Client: The target is a steroid delta-isomerase domain protein from Cytophagales.

Target sequence: MLNQSFFLLLGLLLLAGCNSTESNNNTPMTTNAAQVVQQQLDAYNKHDIDAFMALFSDDATLLSFPGDQVLAKGKAKVKEVYQKLFESSPKLHSELIHRSVIGNRVIDHERISGRLGNDVVELAVVYEVTKGKISRCMVIK

Starting minibinder: QSIRDRYSDESIRQARVLLRAMARGDDGDDDDDDDDDEKKIKAVAYLLFPDPEEMMRVVRAVRREEQ

Predicted starting complex, target first:
Amino acid sequence: MLNQSFFLLLGLLLLAGCNSTESNNNTPMTTNAAQVVQQQLDAYNKHDIDAFMALFSDDATLLSFPGDQVLAKGKAKVKEVYQKLFESSPKLHSELIHRSVIGNRVIDHERISGRLGNDVVELAVVYEVTKGKISRCMVIK
Amino acid sequence: QSIRDRYSDESIRQARVLLRAMARGDDGDDDDDDDDDEKKIKAVAYLLFPDPEEMMRVVRAVRREEQ
Repeated sequence: MLNQSFFLLLGLLLLAGCNSTESNNNTPMTTNAAQVVQQQLDAYNKHDIDAFMALFSDDATLLSFPGDQVLAKGKAKVKEVYQKLFESSPKLHSELIHRSVIGNRVIDHERISGRLGNDVVELAVVYEVTKGKISRCMVIK
Repeated sequence: QSIRDRYSDESIRQARVLLRAMARGDDGDDDDDDDDDEKKIKAVAYLLFPDPEEMMRVVRAVRREEQ
């Protein structure tokens, strides 16, 4: 019974149960920033443009950092960019390396393969989620 | 000087694939000038390449040669 240190591990298990891998439940009704962004990544990796765009707000803006360059403004322009991305790169895949969540912002470190050649690129993306939709998507290189 | 002297065959191939994907854009929006098309290409290049500015240089060179 000195394995009550295991109840401390069970406490860690509870934390791990809350934070265990992205394979945790697809809990349907509580939409938070990380869940929205995970659904976006899942749609991205299926190249499902309709499911992907459903997670963006009508006023969504795609940006680069530094310099705050607007790459696409509005849901229609964002769709054009990602539709062309999926069409040009049929093997495109983004592996999530690390995710940080700060309020309504999600910072994903991604490793992307299957680009128009074969090179792997790493980047970070900052997502801002407003009312359950991605309103800003900032690509950091 | 030929574009092939300045850029690798792979980079030229990638730029052509990108240009063809963008050219299929009967995207329905007011695509009334080439500057808007270049902005779309740049956005895709930012998402795909470690050096998007270099890719844009290749894209511009390929486009110029193929005019």

Consultant: Every structure and outcome here is predicted, not measured.

Client: Which binds more strongly, R13K+L48A or the starting design?

Consultant: The variant is predicted to, and becomes the parent. A48 gives up leucine's contact with target L85, but still touches target R115 and L116 and keeps its backbone hydrogen bond to R115. Binder position 13 hardly reaches the target either way. A smaller residue may fit better against this target loop, though neither substitution is tested alone.

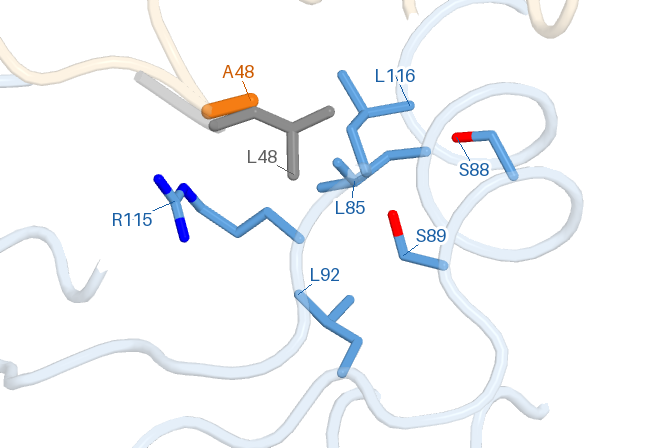
L48A, with the old side chain gray, the new one orange, and target residues including L85, R115 and L116 blue. Here and below, any dashes link polar atoms that lie close in one sampled model; the description keeps to bonds found in a majority of the models.

Client: What does M22A+K40L do to binding?

Consultant: It severely impairs predicted binding, leaving no reliable placement for the binder. In the parent, M22 rests against target K84 and K40 forms a salt bridge with target E80. Alanine shortens the first side chain and leucine removes the second's charge; either could be responsible.

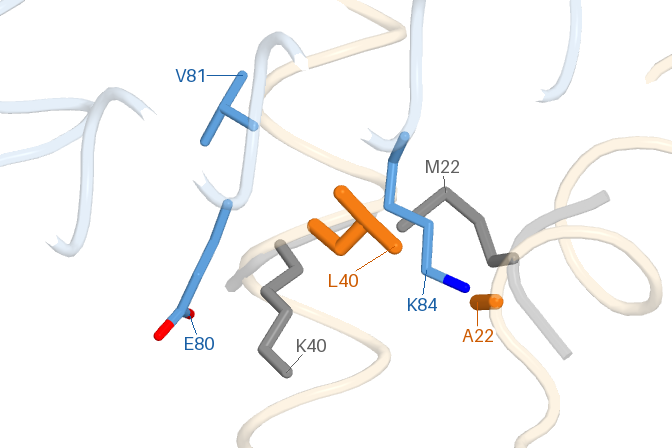
M22A+K40L laid onto the parent's pose, beside target E80, V81 and K84.

Client: Does P50I+E53Q improve, impair or maintain binding?

Consultant: It likely impairs it greatly, with no convincing complex predicted. Binder P50 lies against target V121, while E53 only grazes target Q69. Bulky, branched isoleucine may not suit the binder loop holding position 50, though E53Q could contribute.

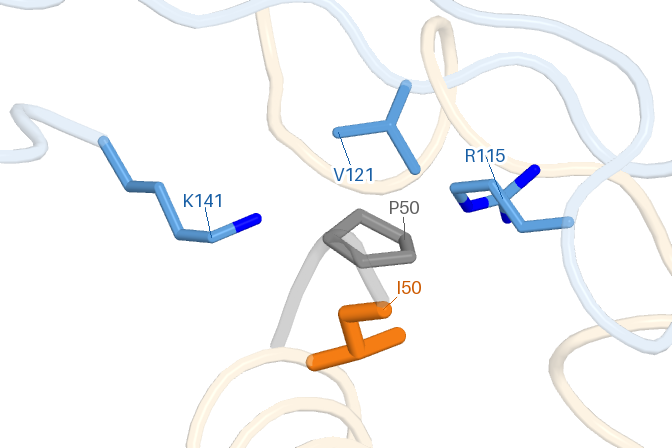
P50I on the parent's pose, near target R115, V121 and K141.

Client: How does M22I+Y46R+E53D rank against the parent?

Consultant: The parent is predicted to bind far more strongly; the variant's placement is uncertain. Binder Y46 spreads across target S64, L71, V139 and K141. Arginine would replace that aromatic surface with a positive charge near a lysine. That is a plausible cause, but M22I also alters the contact with target K84, and peripheral E53D cannot be excluded.

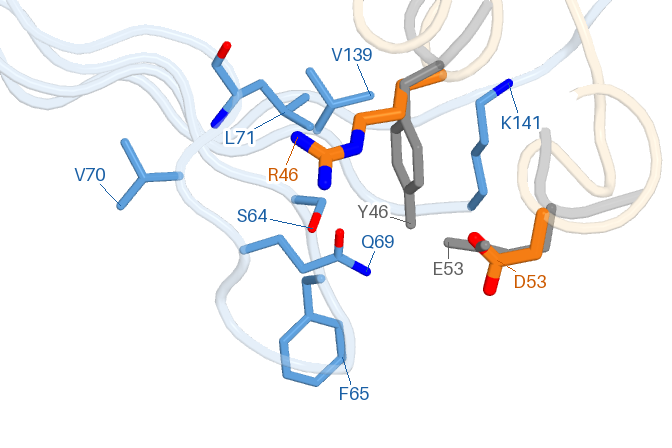
Y46R+E53D on the parent's pose, with target S64, Q69, L71, V139 and K141.

Client: What is the effect of K39E+K40L?

Consultant: It enhances predicted binding, and both substitutions carry forward. L40 trades the salt bridge for packing against E80, V81 and K84 on the target helix, whose valine and side-chain carbons probably suit leucine. Binder position 39 makes no lasting contact before or after. This points to M22A as the likelier problem in M22A+K40L.

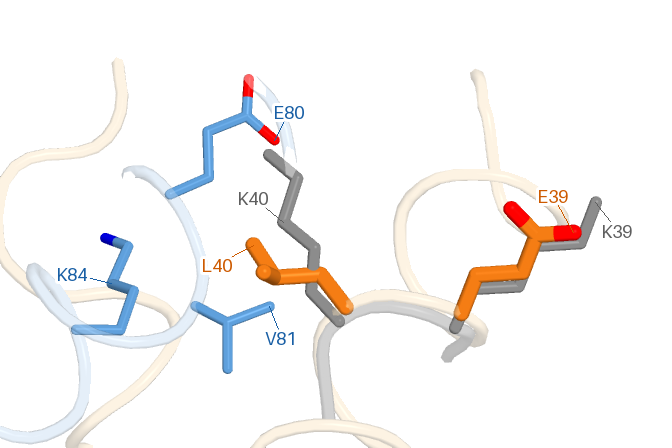
K39E+K40L with target E80, V81 and K84.

Client: What would you expect from M22L+M56L?

Consultant: Weaker predicted binding. L22 still touches target K84 but loses methionine's backbone hydrogen bond to it, while binder K42 gains contact with target L71. Binder position 56 stays off the interface. Flexible, unbranched methionine may accommodate K84 better, although the pair leaves that unproven.

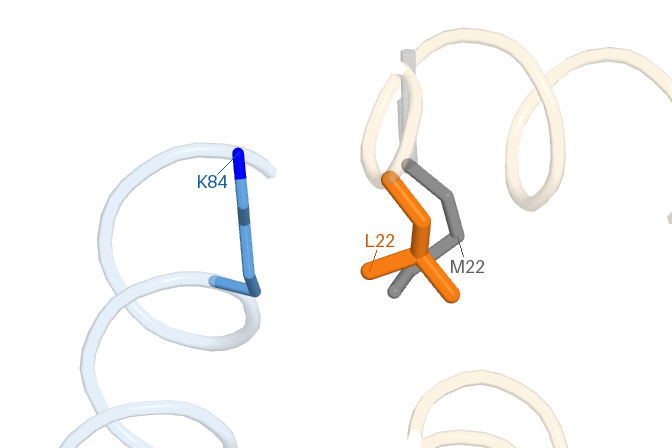
M22L beside target K84.

Client: Which is stronger, P50D or the parent?

Consultant: P50D appears stronger in the prediction and is kept. Proline only brushes target V121 and K141 in this parent, whereas aspartate forms a salt bridge with target R115, the likely source of the gain. Binder Q14 also gains packing and a hydrogen bond with target L116, and V17 reaches target S88. Binder M22 loses its hydrogen bond to target K84, and A48 its packing against R115.

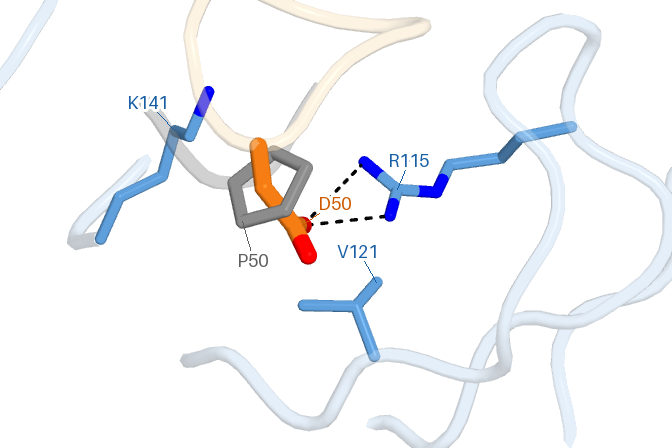
P50D with target R115, V121 and K141.

Client: How does Q14N+L40W+A48D affect binding?

Consultant: It sharply impairs predicted binding. The shorter N14 loses the hydrogen bond to target L116's backbone, and W40 touches target E80 and K84 rather than E80 and V81. D48 adds hydrogen bonds to target S88, S89 and L116, but presses a charge against target L85 and L116. Burying that charge may cost more than the bonds repay, though all three substitutions are suspects.

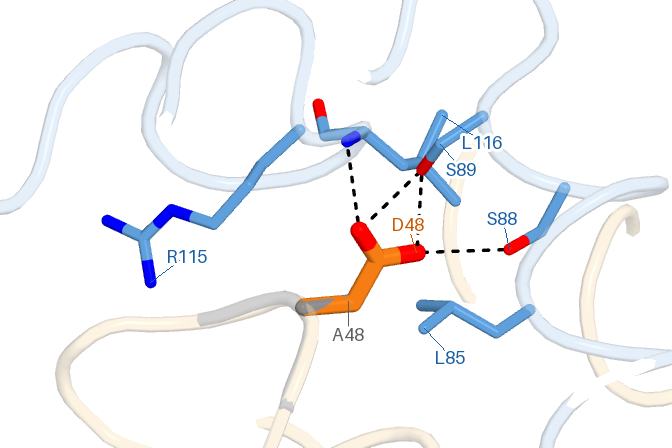
A48D among target L85, S88, S89, R115 and L116.

Client: Is L47E likely to help, hurt or change nothing?

Consultant: It likely hurts badly: no dependable bound structure is predicted. Binder L47 nestles against target Y82 and L85. This lone substitution suggests that the patch needs a hydrophobic partner and cannot compensate a carboxylate for losing its water.

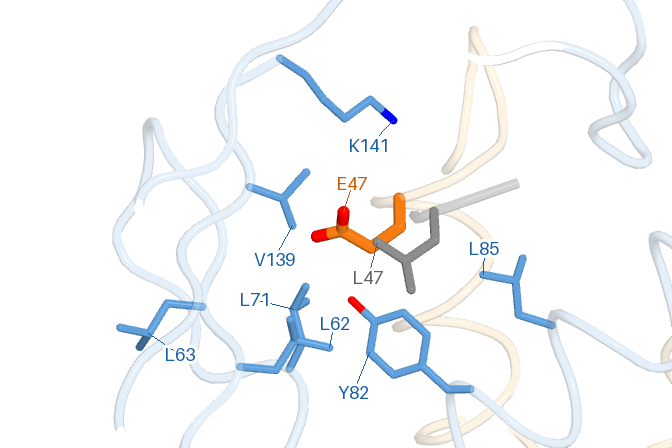
L47E on the parent's pose, with target residues including Y82 and L85.

Client: Rank V17I+R24Q+F49M against the parent.

Consultant: The parent is far stronger by prediction, and the variant finds no clear binding position. Binder F49 covers target L116 and G117, V17 touches target S88 and L116, and R24 is marginal. Losing the aromatic ring or crowding position 17 could disturb the packing around L116.

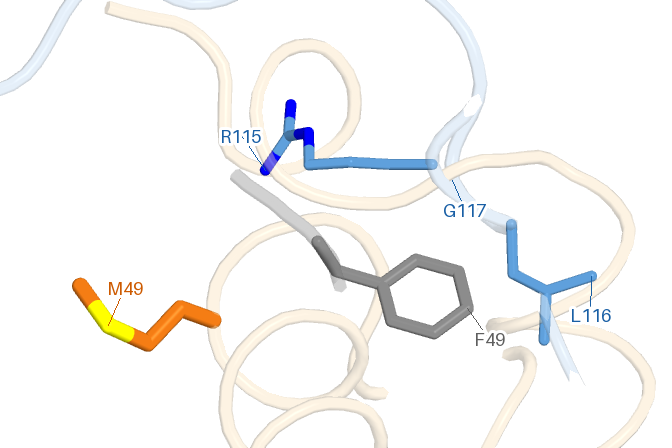
F49M on the parent's pose, beside target R115, L116 and G117.

Client: What does D50I do?

Consultant: It greatly impairs predicted binding, with no trustworthy complex. The salt bridge to target R115 goes, but proline also lacks it and is tolerated. Isoleucine itself therefore seems unsuitable, perhaps because its branching strains the loop, consistent with P50I+E53Q.

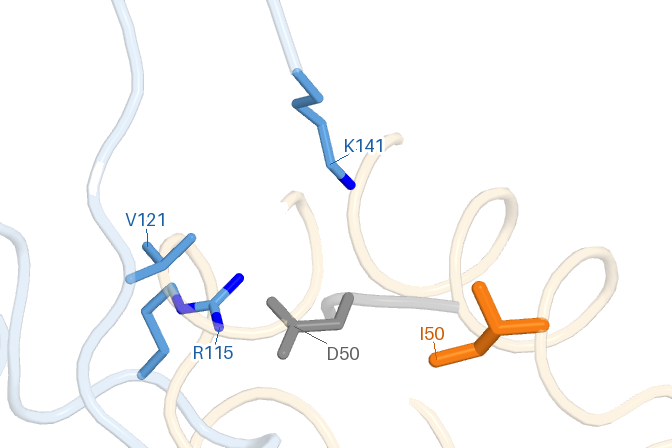
D50I on the parent's pose, near target R115, V121 and K141.

Client: What is your estimate for S11Q+A21V+G25D?

Consultant: It is expected to improve binding, and becomes the parent. V21 keeps alanine's backbone hydrogen bond to target K84, and its larger side chain reaches target E87 and S88. D25 forms a salt bridge with K84, which glycine scarcely touches. Binder position 11 stays out of contact. Added packing and charge pairing may both contribute.

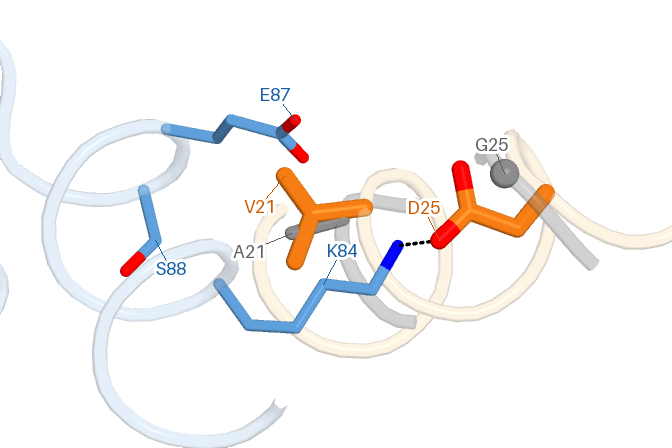
A21V+G25D with target K84, E87 and S88.

Client: Which binds more strongly, K13R+V17T or the parent?

Consultant: Neither; their predictions look equivalent, so the parent stays. Threonine resembles valine in shape and keeps the contacts with target S88 and L116, suggesting this spot tolerates a hydroxyl. Binder position 13 has no stable contact either way.

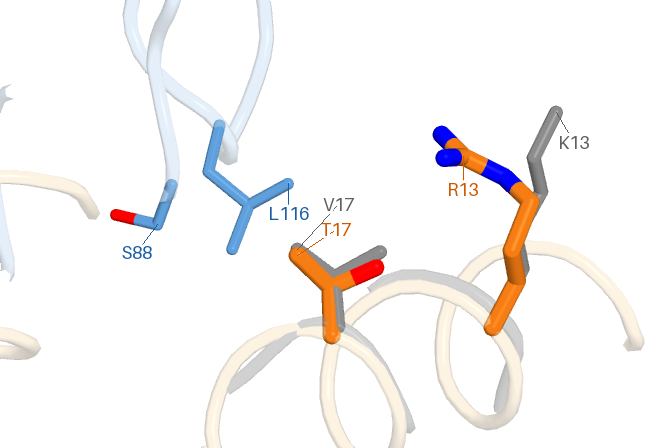
K13R+V17T with target S88 and L116.

Client: What does I3V+K13R do to binding?

Consultant: It leaves predicted binding about unchanged and is not adopted. Binder position 3 stays off the interface, and R13 merely skims target L116, so these conservative substitutions have little to alter.

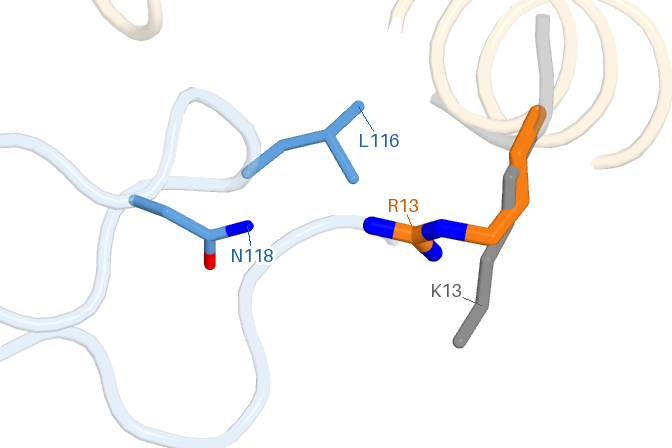
K13R near target L116 and N118.

Client: Does L18F+D50G improve, impair or maintain binding?

Consultant: It is predicted to impair it. F18 touches target L116 as leucine does, but G50 cannot form the salt bridge with target R115. Binder Q14 also loses its hydrogen bond to L116, and V17 its contact with target S88. The missing charge probably matters, and the larger ring may shift the binder's first helix.

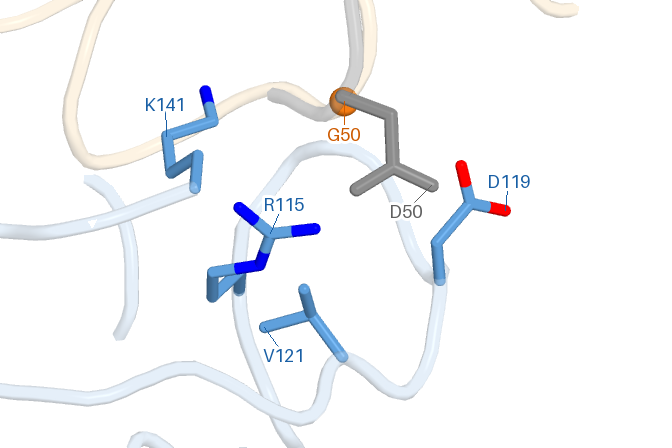
D50G with target R115, D119, V121 and K141.

Client: How does I12V+A43P compare with the parent?

Consultant: The parent is predicted to be far stronger; the variant has no well-defined bound position. Binder A43 tucks against target L71 and V81, while I12 has no steady contact. Proline lacks the backbone hydrogen a helix needs, so it probably distorts the binder's second helix.

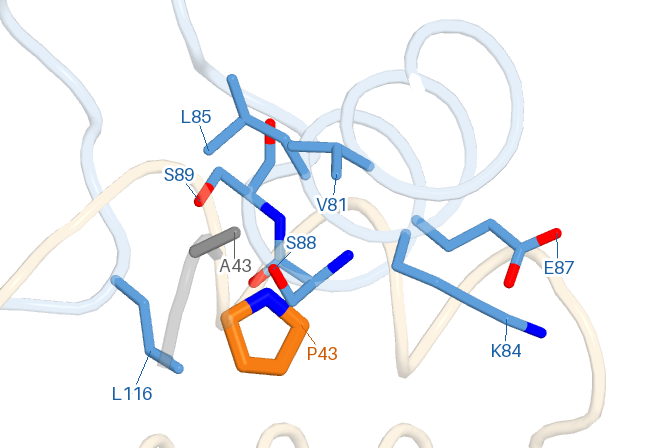
A43P on the parent's pose, with target residues including V81, K84 and L85.

Client: Which design is best overall?

Consultant: The one carrying S11Q+R13K+A21V+G25D+K39E+K40L+L48A+P50D. Its interface is confidently modelled, and its predicted binding is far better than the starting design's.

Final sequence: QSIRDRYSDEQIKQARVLLRVMARDDDGDDDDDDDDDEELIKAVAYLAFDDPEEMMRVVRAVRREEQ

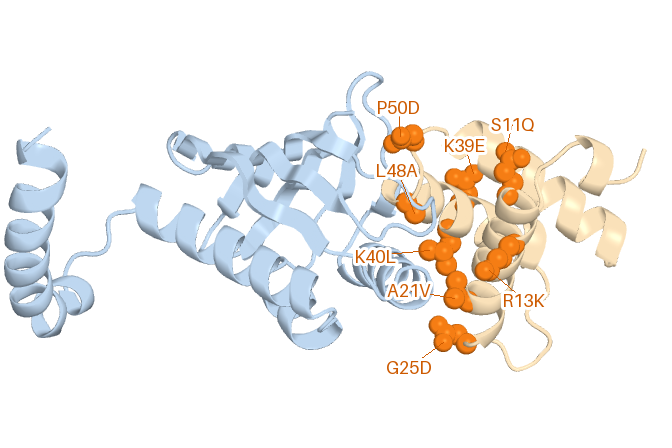
The final complex, with the target pale blue, the binder pale orange and substituted side chains as orange spheres.

Client: What does this target want from a binder?

Consultant: The predictions favor a hydrophobic second helix: binder L40, A43, V44 and L47 against the target helix bearing V81, Y82 and L85, with aromatic Y46 across target S64, L71 and V139. Binder Q14, V17, L18 and F49 surround target L116, with a small residue at 48 beside that loop. Aspartates at binder positions 25 and 50 pair with target K84 and R115, while binder V21 and M22 add packing along the target helix.

They most clearly disfavor glutamate at binder position 47 and isoleucine at 50. Combined variants also caution against proline at 43, charge at 46 or 48, and replacing M22 or F49.